Student: The target is archaeal ribonuclease P protein component 1, or possibly one domain of it: MITADNIVSHEFIGLHTEIIQSTNPQVVGLNGRIINETKSMFSINTEKGVKSIAKSTNSWKFSIGGKEIVIAGSKITKRPFDRIGGKA

The starting binder is a nanobody: QVQLVESGGGLVQAGGSLRLSCAASGSDISNANIGWYRQAPGKQRELVAAITGDDTIYYADSVKGRFTISRGNAKNTVYLQMNSLSVEDTAVYYCAAQDRDPGYFILSDEDQNYWGQGTQVTVSS

This is the structural model for those sequences.
Amino acid sequence: MITADNIVSHEFIGLHTEIIQSTNPQVVGLNGRIINETKSMFSINTEKGVKSIAKSTNSWKFSIGGKEIVIAGSKITKRPFDRIGGKA
Amino acid sequence: QVQLVESGGGLVQAGGSLRLSCAASGSDISNANIGWYRQAPGKQRELVAAITGDDTIYYADSVKGRFTISRGNAKNTVYLQMNSLSVEDTAVYYCAAQDRDPGYFILSDEDQNYWGQGTQVTVSS
């Protein structure tokens, strides 16, 4: 189960997110459902199409289990497999 | 054992400004995740703004563009600058801290570890 306390070690595909702070002010407020994730990027399905957005240059809001969480993108720059110290 | 102290509240006319301060008594909050909350009479306490230990900033929609959260030069005081105040901003304002890793902040008031006593802000028409 994904929670506020374990989100940084969880897979983000399927979660709704919003950019709340960015080095590029034009992307603040961009939101949608994450449909793909790499080490450094989210692919986000927005009202205006799929956007590929860097994680680390942004701060993100997630809605999980009825709670909202703000996370610096630098905390989530690895895939979940790599974030939990996993072996295949 | 962290004691948070708010100051700067008071009475102000609509359209006016106030600056609230939050500091720890004898403790260092320069790396703490800090949120400002407010509670109007008969309403639930709501998040107004937050600043994480790594300076990620969040604002509630109702205050965006009017309120600014910041840390002082030494980062041990957190300020809330409130501009263009209206009667709907009348509330007791609280600062709160999470005992969590800098860089993320859980917005709900039930997840805060420490609370200040509150400072009253009253906006007259």
């Amino acid at each position: 189960m994904i929670t506020a306390d374990n989100i940084v070690s969880h897979e983000f595909i399927g979660l709704h997110t919003e950019i709340i702070q960015s080095t590029n002010p034009q992307v603040v407020g961009l939101n949608g459902r994450i449909i793909n994730e790499t080490k450094s990027m989210f692919s986000i399905n927005t009202e205006k199409g799929v956007k590929s957005i860097a994680k680390s240059t942004n701060s993100w809001k997630f809605s999980i289990g009825g709670k909202e969480i703000v996370i610096a993108g630098s905390k989530i720059t690895k895939r979940p497999f790599d974030r939990i110290g996993g072996k295949a | 054992q962290v004691q948070l102290v708010e100051s700067g509240g008071g009475l102000v006319q609509a359209g006016g400004s106030l600056r609230l301060s939050c500091a720890a008594s004898g403790s260092d909050i320069s790396n703490a995740n800090i949120g400002w909350y407010r509670q109007a009479p008969g309403k639930q306490r709501e998040l107004v703004a937050a600043i994480t230990g790594d300076d990620t900033i969040y604002y509630a929609d109702s205050v965006k563009g009017r309120f600014t959260i910041s840390r002082g030069n030494a980062k041990n005081t957190v300020y809330l600058q409130m501009n263009s105040l209206s009667v709907e901003d009348t509330a007791v304002y609280y600062c709160a801290a999470q005992d969590r890793d800098p860089g993320y902040f859980i917005l709900s008031d039930e997840d805060q570890n420490y609370w200040g006593q509150g400072t009253q802000v009253t906006v007259s028409s």

Where do they meet?

Tutor: The binder's CDR3 loop pairs backbone to backbone with the target strand containing Glu68 and Val70, and forms salt bridges to target Asp5, Lys67 and Lys75. CDR2 lies against target Ile20 and Gln21. Numbering is sequential along each chain, not an antibody scheme. All structures and outcomes here are computed, not measured.

Student: Binder Leu107 rests against target Glu68, and their backbones share a hydrogen bond. What does L107R do?

Tutor: Predicted affinity decreases, so the start remains the incumbent. The mutant cannot be placed reliably, but a long, charged side chain may pack less well here than leucine.

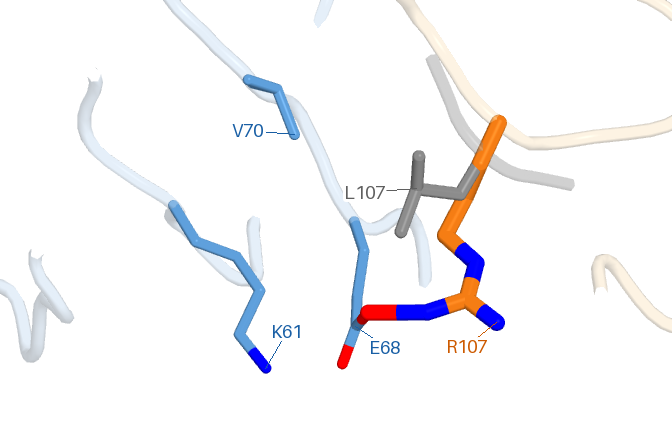
L107R near target Lys61, Glu68 and Val70, with the old side chain gray, the new one orange and target residues blue. These views use one predicted model apiece and draw its polar contacts as dashes; the discussion ignores those that don't recur across predictions.

Student: Binder Phe105 pairs its backbone with target Val70. What about F105N?

Tutor: It comes out far behind in the prediction, with no dependable binding arrangement. Perhaps small, polar asparagine supports the strand pairing poorly.

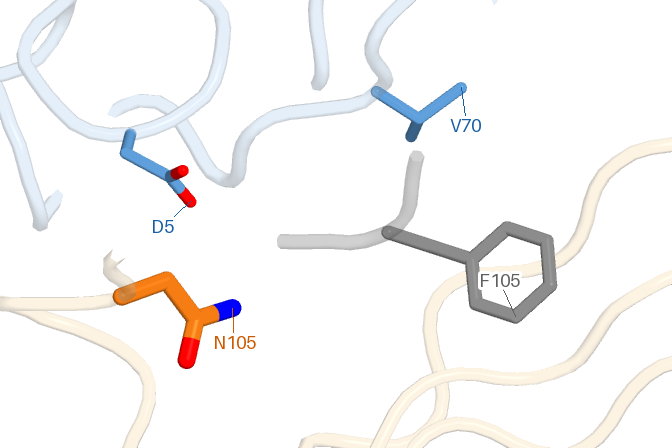
F105N laid onto the earlier design's pose, with target Asp5 and Val70.

Student: And Y104I, where the binder's tyrosine leans on target Ile71?

Tutor: Predicted affinity increases, making this the incumbent. Ile104 keeps that contact, and binder Thr56 now meets target Ser59. A compact hydrophobic side chain probably fits this nonpolar patch better than a large ring.

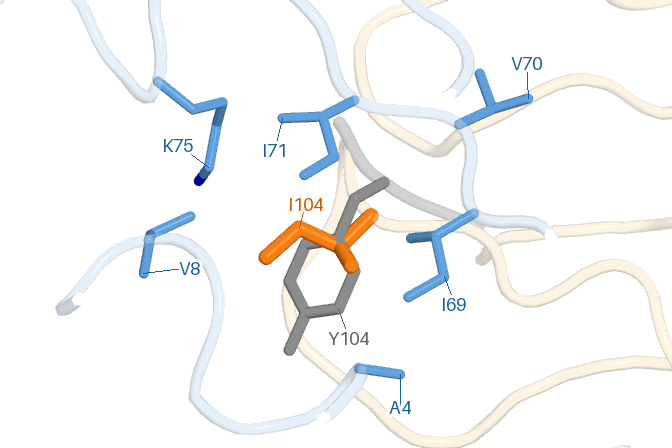
Y104I among target Ala4, Val8, Ile71 and Lys75.

Student: Binder Arg100 forms a salt bridge with target Asp5. How does R100K fare?

Tutor: The prediction is essentially unchanged, and arginine stays. Lysine makes the same bridge, so the two positive groups seem interchangeable.

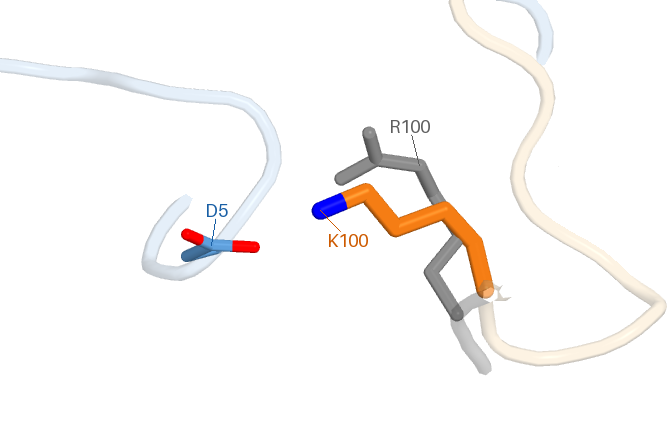
R100K beside target Asp5.

Student: What about F105M, at the binder position paired with target Val70?

Tutor: This mutant comes out ahead in the prediction and takes over. The backbone bond persists, and new contacts include a hydrogen bond from binder Tyr58 to target Lys61. Methionine is flexible and, unlike asparagine, hydrophobic, which may let the interface settle.

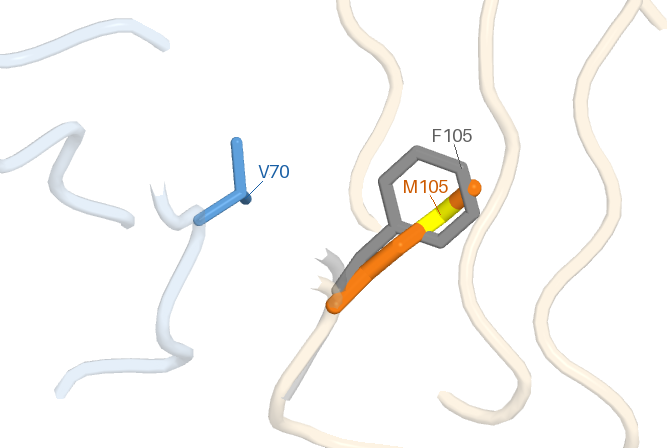
F105M beside target Val70.

Student: Binder Tyr58 now touches target Ile20 as well as Lys61. What happens with Y58H?

Tutor: Predicted affinity holds about level, so tyrosine remains. Histidine touches both residues without the hydrogen bond, suggesting that bond contributes little.

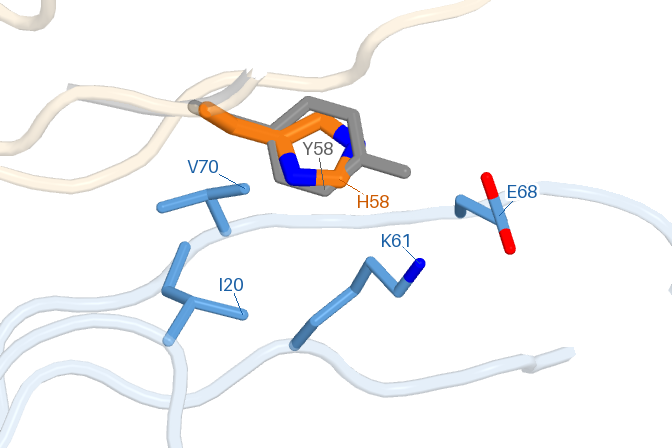
Y58H with target Ile20, Lys61, Glu68 and Val70.

Student: Binder Gly103 hydrogen-bonds to the backbone of target Ala72. What does G103V do?

Tutor: It falls behind the incumbent in the prediction. Valine presses on target Lys75, the backbone bond disappears, and binder Asp101 loses its salt bridge to that lysine. A side chain probably crowds this spot.

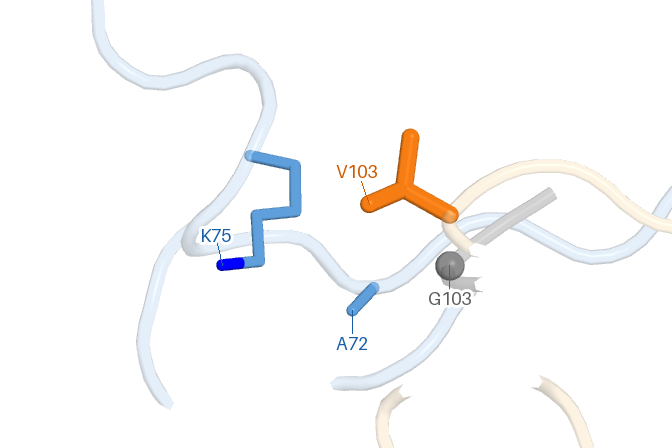
G103V near target Ala72 and Lys75.

Student: Binder Ser108 only grazes target Lys67. And S108Y?

Tutor: Predicted affinity decreases, and the edit is dropped. Tyrosine hardly reaches the target either, while binder Ile106 loses target Ile69 and binder Glu110 loses its bridge to target Lys67. The bulky ring may displace the loop.

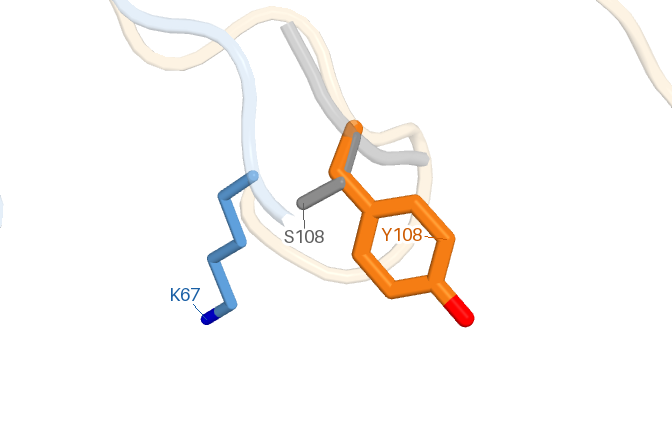
S108Y beside target Lys67.

Student: In CDR2, Asp54 brushes target Ala72 and Lys75. How does D54L compare?

Tutor: It comes out ahead in the prediction and becomes the incumbent. Leucine makes only glancing contact with those residues and target Ser74, so the contacts do not explain the gain.

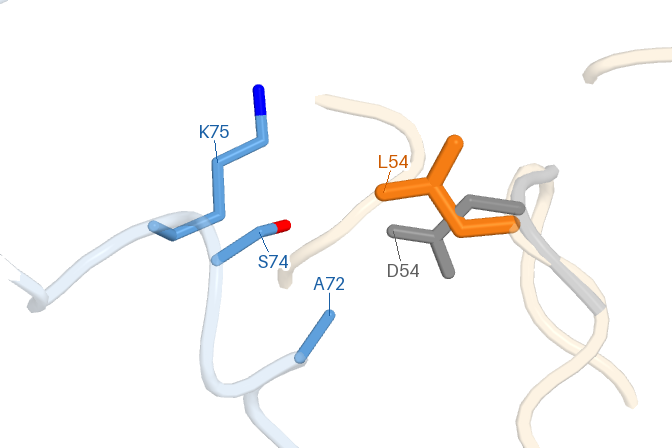
D54L near target Ala72, Ser74 and Lys75.

Student: What about D101W, at the binder aspartate that bridges to target Lys75?

Tutor: Predicted affinity decreases, so aspartate stays. Tryptophan finds no lasting contact, apparently giving up a charge pair for nothing in return.

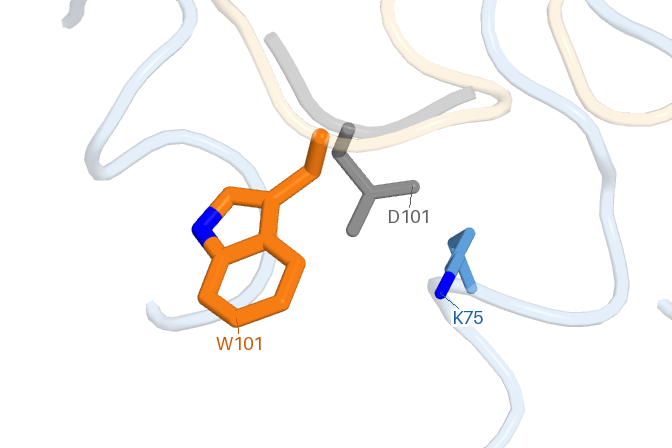
D101W with target Lys75.

Student: Binder Asp111 has a salt bridge to target Lys67. What follows from D111Y?

Tutor: The prediction is roughly a tie, and the incumbent stands. Tyrosine lies against the lysine, which binder Ile106 no longer touches. The new packing may offset the losses.

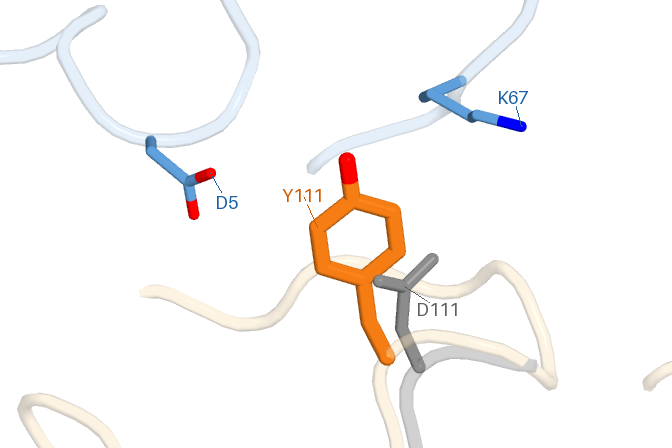
D111Y with target Asp5 and Lys67.

Student: Back at binder Arg100 and its bridge to target Asp5, what does R100L do?

Tutor: Predicted affinity increases, and the edit is carried forward. Leucine rests on target Ala4, binder Ile104 gains target Ile7 and Lys75, and binder Ile106 also reaches Ile7. Nonpolar packing against this helix seems worth more than the bridge from either arginine or lysine.

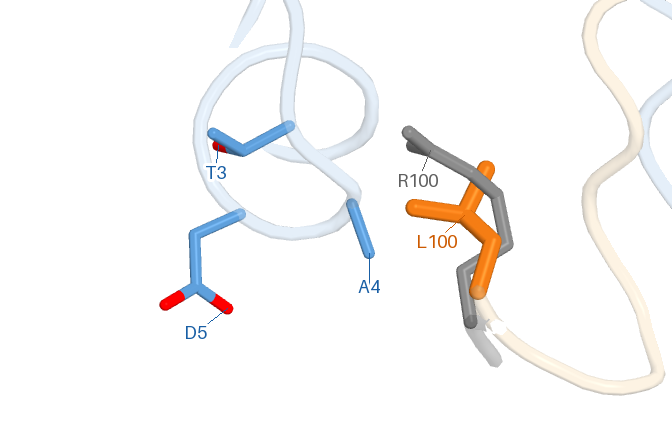
R100L beside target Thr3, Ala4 and Asp5.

Student: Binder Ile104 now sits among target Ala4, Ile7, Ile71 and Lys75. How about I104W?

Tutor: That mutant lands far behind in the prediction. Tryptophan adds target Val8 but loses Lys75, and binder Ile106 parts from target Ile7. As with tyrosine, the ring is probably too large for a snug fit.

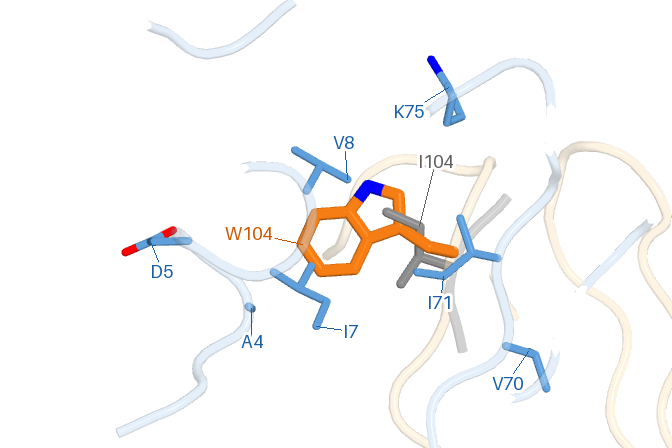
I104W among target Ala4, Ile7, Val8, Ile71 and Lys75.

Student: And S108D, at the binder serine that skims target Lys67?

Tutor: Predicted affinity hardly moves, so serine is retained. Aspartate contacts that lysine and hydrogen-bonds to the backbone of target Glu68. The cost of stripping water from its charge may cancel the benefit.

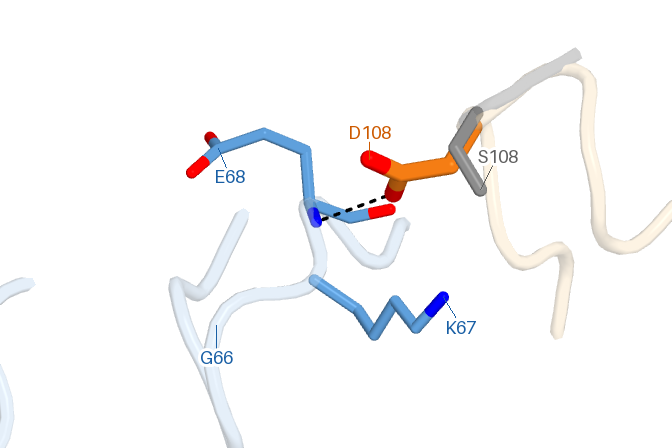
S108D near target Gly66, Lys67 and Glu68.

Student: What does G103R do to the binder, given the glycine's backbone bond with target Ala72?

Tutor: Predicted affinity decreases sharply. Arginine keeps the bond and contacts target Ala72 and Lys75, but binder Asp55 loses its backbone hydrogen bond to target Gln21, and binder Ile104 leaves target Ile7. Accommodating the side chain seems to shift both loops.

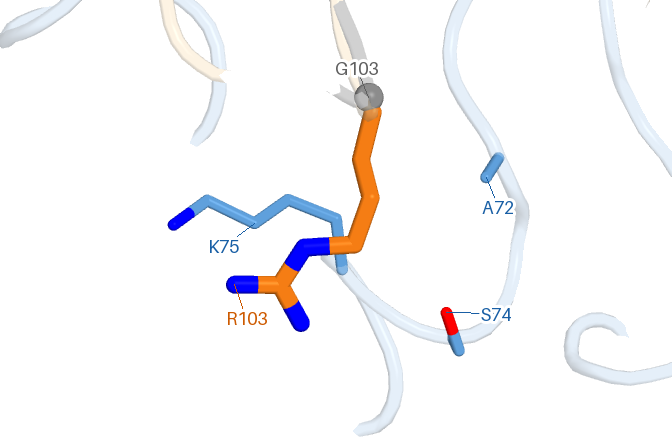
G103R with target Ala72, Ser74 and Lys75.

Student: And G103I, at that same glycine facing target Ala72?

Tutor: It comes out far behind the incumbent in the prediction. Isoleucine touches target Ala4 and Lys75 without the backbone bond, while CDR2 loses contacts with target Ile20, Gln21 and Ser59. All three replacements suggest too little room, or a backbone shape that needs glycine.

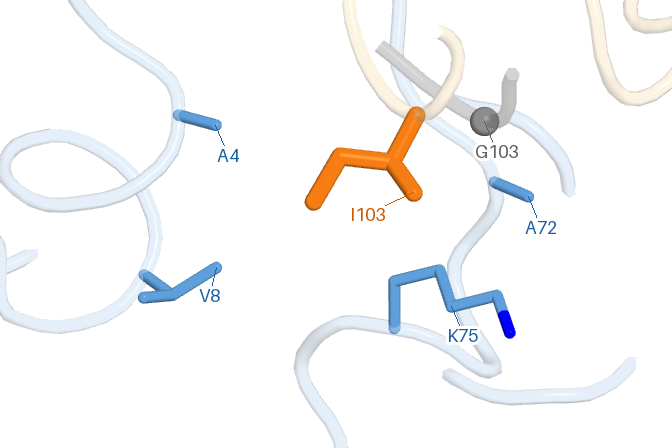
G103I among target Ala4, Val8, Ala72 and Lys75.

Student: Which design is best overall?

Tutor: The one carrying D54L, R100L, Y104I and F105M, which is far ahead of the start in the prediction and has a confidently modelled interface: QVQLVESGGGLVQAGGSLRLSCAASGSDISNANIGWYRQAPGKQRELVAAITGLDTIYYADSVKGRFTISRGNAKNTVYLQMNSLSVEDTAVYYCAAQDLDPGIMILSDEDQNYWGQGTQVTVSS

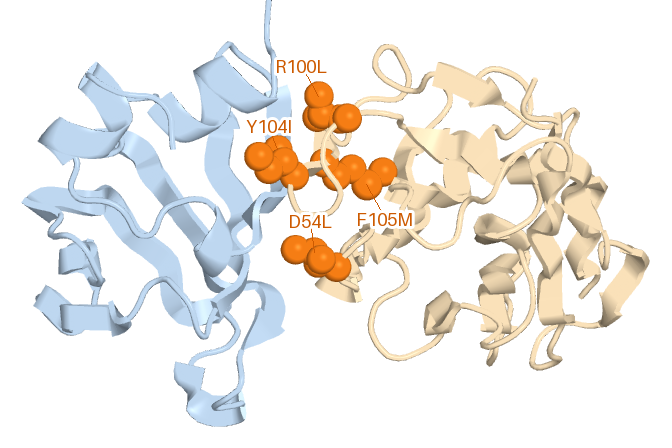
The final complex, with the target pale blue, the binder pale orange and side chains that differ from the start as orange spheres.

Student: So what does this target want from a binder?

Tutor: The predictions favor a CDR3 whose backbone at Gly103, Met105 and Leu107 pairs with target Ala72, Val70 and Glu68. Around it, they favor medium-sized hydrophobic side chains: binder Leu100, Ile104 and Ile106 together cover target Ala4, Ile7, Ile69 and Ile71. Binder Asp101 meets the charge of target Lys75, and binder Glu110 and Asp111 meet target Lys67, though position 111 tolerates tyrosine. CDR2 residues 55 to 58 hold target Ile20, Gln21, Ser59 and Lys61, with tyrosine or histidine serving at 58, and leucine is preferred to aspartate at binder position 54.

In the binder, the predictions argue against replacing Gly103, against large rings at 101, 104 or 108, and against asparagine at 105 or arginine at 107. They favor added packing that leaves the backbone pairing and neighboring contacts intact.